Mutating a minibinder against a UPF0262 family protein

Target, a UPF0262 family protein from Alphaproteobacteria: MADRADESRFQIASVSLDERLVLRRTPEIEQERAVAIFDLVERNRFRLLEGPAGPYALHLAVVERKLALRVAAPDGSPPVNISISLGGFRRVVKDYFTVCDSYYEAIKRLSPSQIEAIDMGRRALHDEGADKLQQALAAHVELDHDTARRLFTLLCVLHFRARSE

Starting binder: EILWAYEEDGLLFPVVRIISPDTGEPKTVAVTVRKDNLEFFFDYLHSPDLSEADKEAAKKLILEYLSQ

Structure prediction before any mutation:
């Protein structure tokens, strides 16, 4: 059994987002979306606890205050649908966007050393959100923290200015 | 390699892929650049473990991109 085949059984191979309800995003959020997708596809750990093995095609959507994950395996099985409530994320997502707005405005006029506190605060909120997402998915998926961080970024991208909030 | 870039309000938002001089492994780096004075803001969220050599590799790619 090849190590590569074993790794792919627990990995996301592709990601798509339902962005139909997403309003205008800031340039920084667009950059975060791009890097999250590139990093996630390049390296991740994501395993369904109950379901077929990967490599998975992952589709993400935010619908009616829930994050919907549709996980398709290559074996032809019906996709596995996971839905988690976003009620526990409302504050951390809102605070994250507030700090991101502050960061974006600060980099227009301050030096890198002068924005360090804002950047550290942004990281702290992002880590908090990633931890919450990892915990919320734990009943359905085994994933590492870096994968949870990338998925939390994508959650924020999908949640940004959603009309049904 | 420049994987993605966007420009607004005098800022450039590139995503670059480098080969780390320290490890030989590829890394994806998000950077924000203030174009008027070429200050580089490395994205601590996505790039917390960049060495100074990694940062210099990313800067070189971005400066080459801007010079075209």
């Amino acid at each position: 059994m090849a190590d590569r085949a074993d790794e792919s059984r627990f990995q996301i191979a592709s990601v798509s987002l339902d962005e139909r309800l997403v309003l205008r995003r800031t340039p920084e959020i667009e950059q975060e979306r791009a890097v999250a997708i590139f990093d996630l596809v390049e390296r991740n750990r994501f395993r369904l606890l109950e379901g077929p093995a990967g490599p998975y095609a992952l589709h993400l959507a935010v619908v009616e205050r829930k994050l919907a994950l549709r996980v398709a395996a290559p074996d032809g099985s019906p996709p596995v649908n996971i839905s988690i409530s976003l009620g526990g994320f409302r504050r951390v997502v809102k605070d994250y966007f507030t700090v991101c707005d502050s960061y974006y405005e600060a980099i227009k006029r301050l030096s890198p050393s002068q924005i360090e506190a804002i950047d550290m605060g942004r990281r702290a909120l992002h880590d908090e959100g990633a931890d919450k997402l990892q915990q919320a998915l734990a009943a359905h998926v085994e994933l590492d923290h870096d994968t949870a961080r990338r998925l939390f970024t994508l959650l924020c991208v999908l949640h940004f200015r959603a009309r049904s909030e | 390699e420049i994987l993605w870039a966007y420009e607004e309000d005098g800022l450039l938002f590139p995503v670059v892929r480098i080969i780390s001089p320290d490890t030989g492994e590829p890394k994806t780096v998000a950077v924000t650049v203030r174009k008027d004075n070429l200050e580089f803001f490395f994205d601590y969220l996505h790039s917390p473990d960049l060495s100074e050599a990694d940062k210099e590799a990313a800067k070189k790619l971005i400066l080459e991109y801007l010079s075209q």

All structures and binding outcomes here were computed rather than measured.

Round 1. Under R34H+E39V, the predicted interface became neither stronger nor weaker, so the starting design remained the incumbent. On binder strand 3, R34 had hydrogen-bonded to the backbone of target I107 and L110. Histidine kept the I107 bond and added packing nearby, perhaps a fair exchange. On strand 4, V39 touched target L110 where E39 had touched P112.

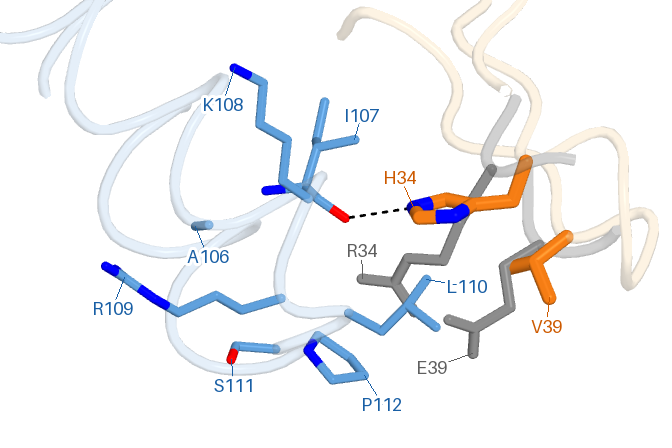
R34H+E39V beside target residues A106 through P112, with old side chains gray, new ones orange and target residues blue. These views use one predicted model apiece and draw its polar contacts as dashes; a bond that most other predictions lack is treated as absent in the text.

Round 2. My read on E8M+L45S was a probable large loss in predicted affinity, and both mutations were dropped. No reliable pose emerged. Binder E8, on strand 1, had touched target P27, while loop residue L45 had nestled among target Y96, R122, R123 and H126. Small, polar serine plausibly could not fill that space, though E8M may have contributed.

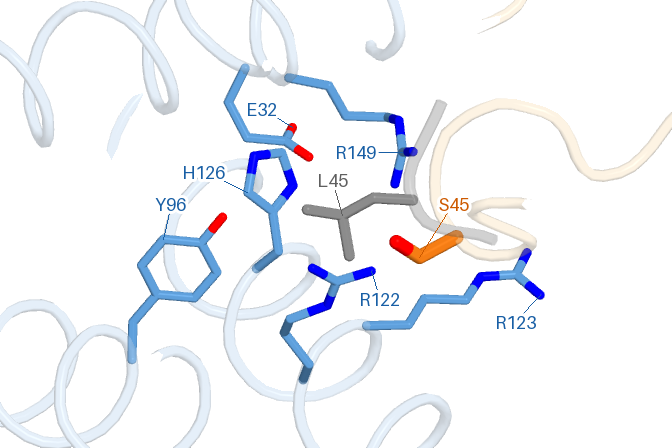
L45S overlaid on the earlier pose, near target Y96, R122, R123 and H126.

Round 3. By prediction, D43N+P48H may well have bound as tightly as the incumbent, which stayed. Binder loop residue D43 had a salt bridge to target R122 but sat near the like-charged E32. Neutral asparagine hydrogen-bonded to both, possibly trading attraction for relief from repulsion. H48 gave up proline's contact with target R123.

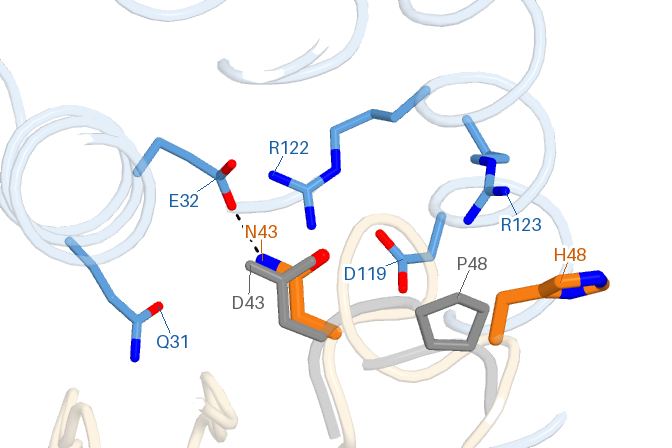
D43N+P48H with target E32, D119, R122 and R123.

Round 4. The E39I+L45S form gripped the target less tightly in the model and was discarded. Binder I39 lost target P112, and S45 left leucine's site to touch target D119 and hydrogen-bond to R122. Binder D43 also lost its salt bridge. New hydrogen bonds from binder T32 and D43 to target Y103 apparently did not compensate.

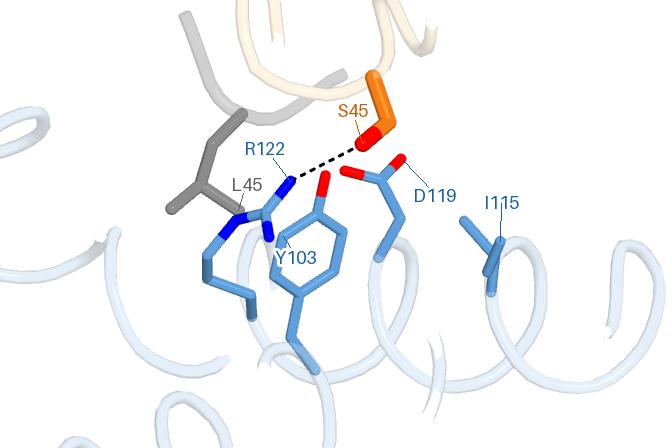
L45S with the old binder overlaid on the new pose, near target Y103, D119 and R122.

Round 5. Consider R17Q+V31A: predicted affinity fell sharply, and the incumbent stood. The complex could not be modelled with confidence. Glutamine removed the charge behind the salt bridge from R17, on binder strand 2, to target E42. Binder V31 had bonded to target Q31 through its backbone, which alanine retains, but alanine favors strands less. Either mutation could have been responsible.

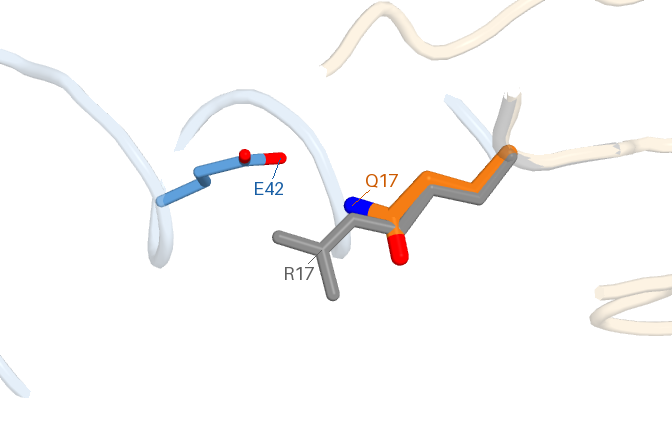
R17Q overlaid on the earlier pose, beside target E42.

Round 6. Under F13Y+E39D, the predicted interface became stronger, making this the incumbent. On binder strand 2, Y13 kept phenylalanine's contacts with target P27 and Q31, let go of Y104, and both touched and hydrogen-bonded to E28. The shorter D39 still reached target P112. Tyrosine's hydroxyl meeting an acidic side chain seemed the likelier cause, but it was not tested separately.

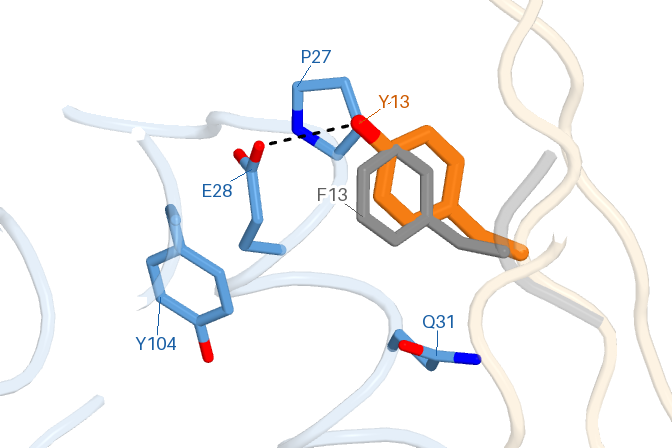
F13Y with target P27, E28, Q31 and Y104.

Round 7. I read T28I+Y44Q as a probable steep drop in predicted affinity, and the pair was rejected. Binder T28, on strand 3, had rested against target D39, and loop residue Y44 had only grazed target D119 and R123. The variant had no dependable pose, and those modest contacts did not explain why.

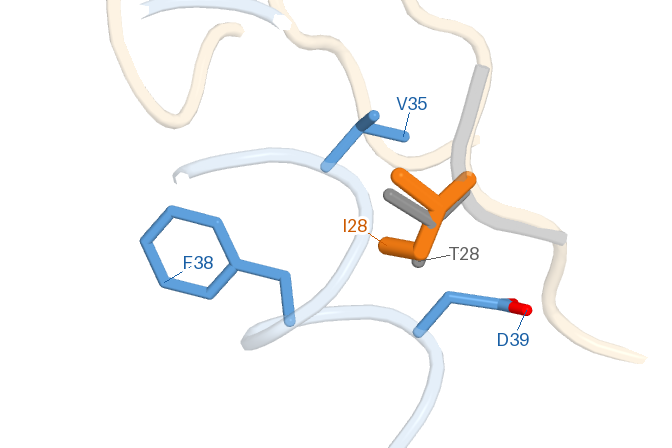
T28I overlaid on the earlier pose, near target V35, F38 and D39.

Round 8. The E8K+R34I variant may well have bound far less tightly than the incumbent, going by the prediction, and was set aside. It found no convincing placement. Unlike arginine or histidine, isoleucine at binder position 34 had no side-chain donor for the backbone of target I107. That was a plausible cause, although the charge reversal at binder position 8, beside target P27, could also have mattered.

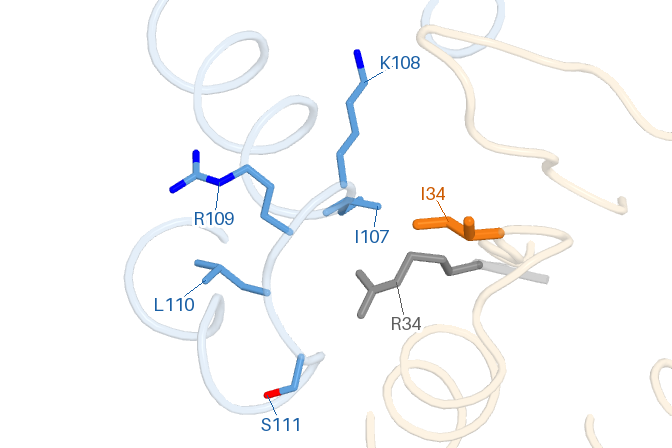
R34I overlaid on the earlier pose, beside target I107 through S111.

Round 9. The T28I+T32I form gripped the target more tightly in the model and became the incumbent. Both mutations replaced a strand 3 threonine with a larger, nonpolar residue that still suits a strand. Binder I28 added target F38 and E42 to its D39 contact, and I32 added target Y104 to I107. Fuller packing, including against the aromatic rings, probably helped. T28I was evidently not harmful in every context, despite round 7.

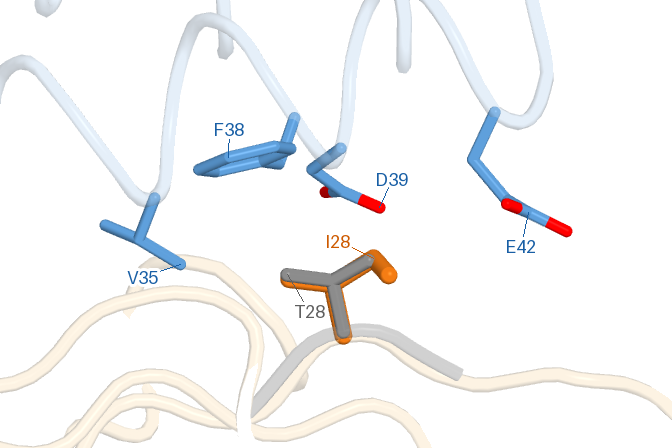
T28I with target V35, F38, D39 and E42.

Round 10. Consider Y6E+Y44Q: predicted affinity rose, and both mutations were carried forward. On binder strand 1, E6 touched target P27 as tyrosine had. Q44 settled against target R123, where Y44 had just brushed D119. However, binder D43 now lay near the like-charged D119, and H46 and P48 lost packing against target R150 and R149, respectively, so the contacts explained the gain poorly. Both round 7 mutations had now succeeded with other partners.

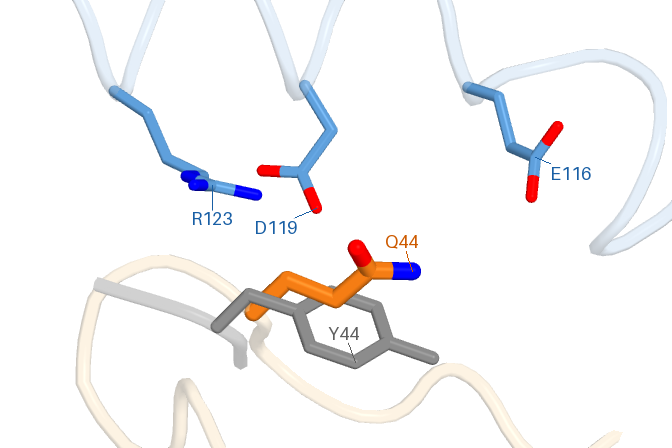
Y44Q with target E116, D119 and R123.

Round 11. Under E8H+L45P, the modelled interface was about as strong as before, and the incumbent stayed. Binder H8 still touched target P27. P45 kept target R122, R123 and H126 but lost Y96 and the backbone hydrogen bond to R149. Proline's nonpolar ring may have covered enough of leucine's site here.

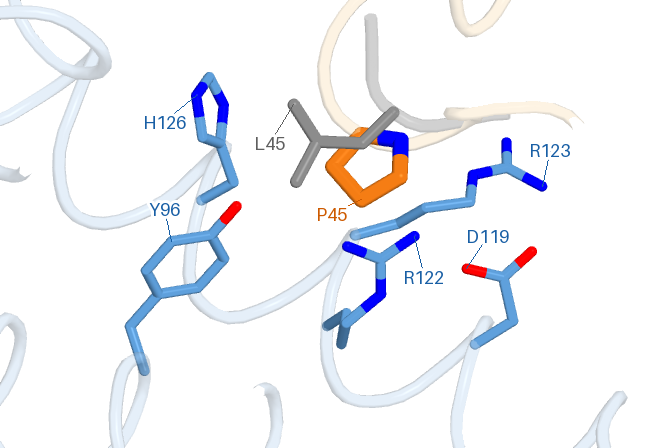
L45P with target Y96, R122, R123 and H126.

Round 12. My read on V15I+V31T was a likely heavy loss in predicted affinity, so neither was kept. No trustworthy pose was found. On binder strand 2, V15 had sat against target V35, where isoleucine may have been too bulky. Alternatively, threonine, like alanine earlier, may have been a poor substitute for binder V31 in supporting the strand that bonded to target Q31.

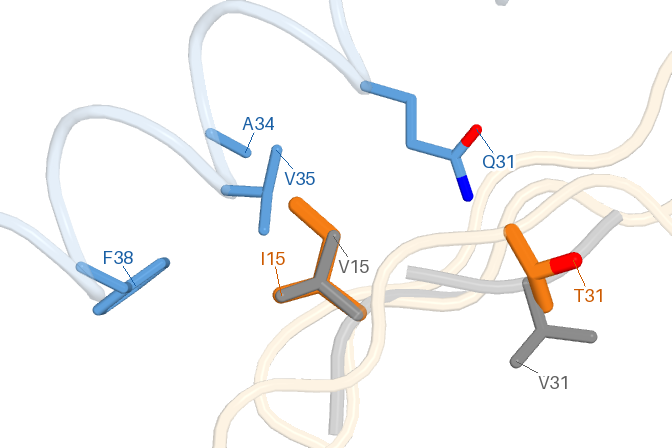
V15I+V31T overlaid on the earlier pose, near target Q31, A34, V35 and F38.

Round 13. As modelled, P26I+F41V may well have matched the incumbent's binding, and it was not adopted. On binder strand 3, I26 touched target E42 as proline had. On strand 4, F41 had spread across target I107, L110, S111, P112 and I115, whereas valine reached only I115. Binder R17 also lost its salt bridge. The contacts did not explain why so much loss cost so little.

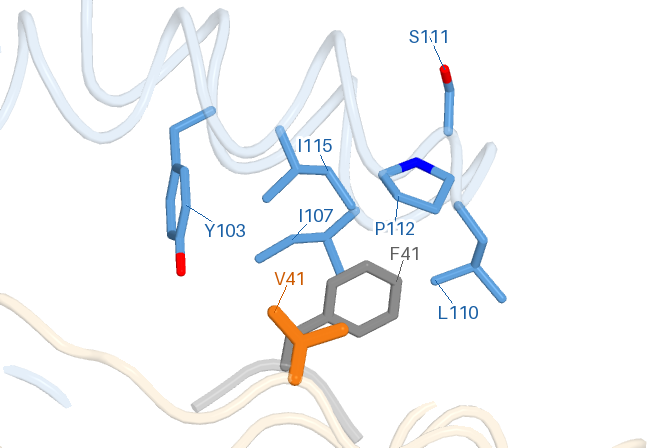
F41V with target I107, L110, S111, P112 and I115.

Round 14. The E1M+F41L form gripped far less tightly in the prediction and was dropped. Its pose was unresolved. Binder E1, at the start of strand 1, had made no lasting target contact, which put suspicion on the loss of the F41 ring. Yet the smaller valine had been tolerated, so size alone was no explanation.

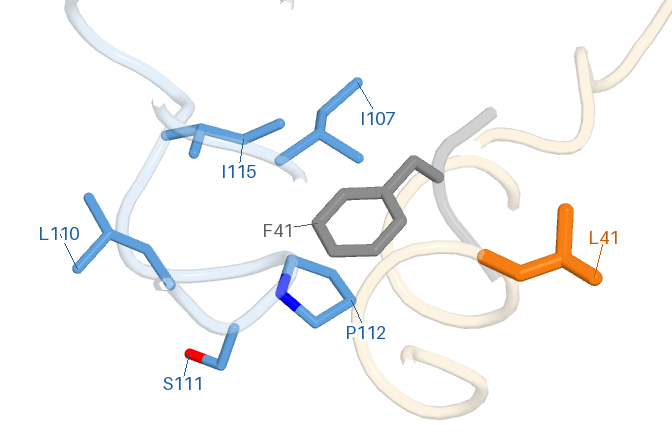
F41L overlaid on the earlier pose, near target I107, P112 and I115.

Round 15. Consider F41L+L45P: predicted affinity was lowered, leaving the incumbent in place. Binder L41 kept target I107, P112 and I115 but lost L110 and S111. P45 lost target Y96 and R123, although its backbone bonded to H126 and R149. Binder I32 and D39 also slipped off target Y104 and P112. Thinning both patches at once may have been too much.

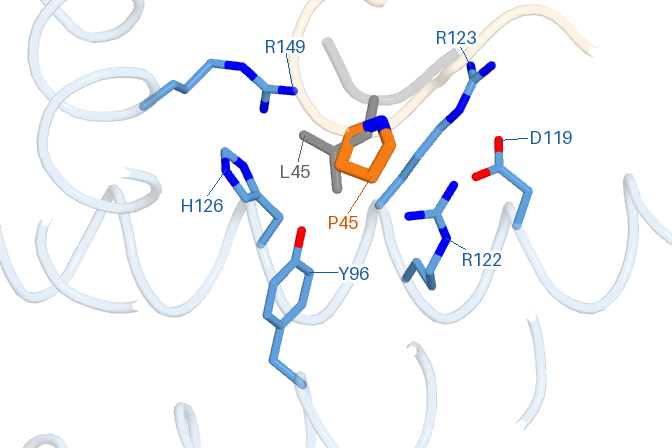
L45P with target Y96, R122, R123, H126 and R149.

Round 16. Under E8M+L45N, the predicted interface became much weaker, and the pair was rejected. The binder shifted, with neither M8 nor N45 holding a steady target contact, and binder H46 lost its hydrogen bond to target T153. Polar asparagine probably suited leucine's site poorly, but as in round 2, E8M clouded the attribution.

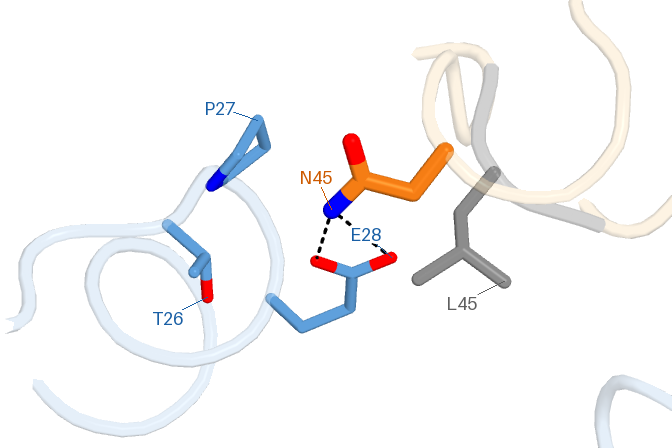
L45N with the old binder overlaid on the new pose, and target T26, P27 and E28 drawn.

Round 17. I read F42Y+L45Q as a probable major loss in predicted affinity, and the incumbent remained. On binder strand 4, Y42 lost phenylalanine's faint contacts with target Y103 and D119. Q45 kept most of leucine's neighbors but hydrogen-bonded to target Y96 instead of packing against it, and binder H46 again lost T153. Burying a polar amide may have been costly, though the contacts changed little for so large a drop.

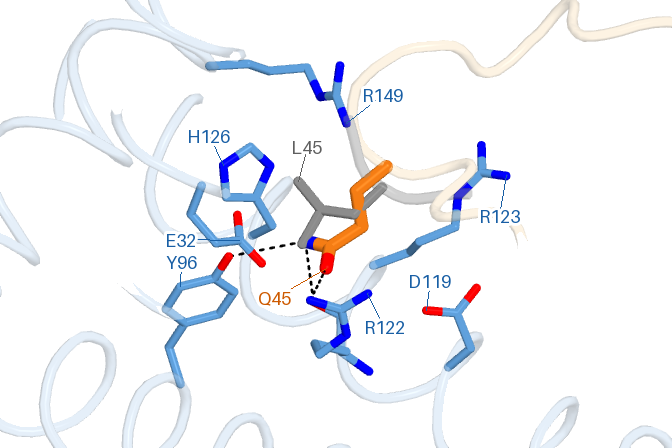
L45Q with target Y96, R122, R123, H126 and R149.

The best design was the round 10 incumbent, carrying Y6E+F13Y+T28I+T32I+E39D+Y44Q. It had a confidently modelled interface and was predicted to bind far better than the start.

Final binder: EILWAEEEDGLLYPVVRIISPDTGEPKIVAVIVRKDNLDFFFDQLHSPDLSEADKEAAKKLILEYLSQ

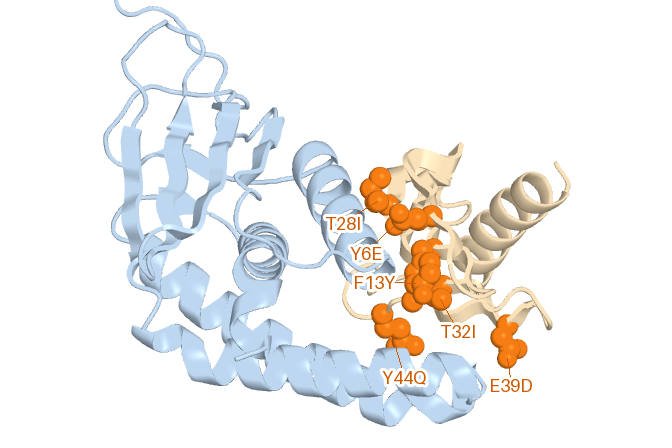
The whole final complex, with the target pale blue, the binder pale orange and side chains that differ from the start as orange spheres.

So what did this target want? Mutations always came in pairs, so single-position preferences remained inferences. Along the target helix from P27 to E42, the predictions favored binder Y13 bonding to E28, V15 against V35, I28 against F38 and a positive R17 facing E42. Binder W4 added packing, while the backbones of P14 and V31 bonded to target Q31. Around target Y104 to I115, they favored nonpolar I32, a hydrogen-bond donor at binder position 34, and F41, although valine passed there once. In the binder loop, they favored L45 among target Y96, R122, R123 and H126, flanked by Q44 and H46, with D43 or asparagine facing R122.

The predictions argued against polar residues at binder position 45, since every variant with serine, asparagine or glutamine there lost ground. Variants carrying F41L or replacing V31 also always fared worse, as did those that removed the charge at 17 or the donor at 34. Pairing mattered too: T28I and Y44Q failed together, yet both ended up in the design with the best predicted binding.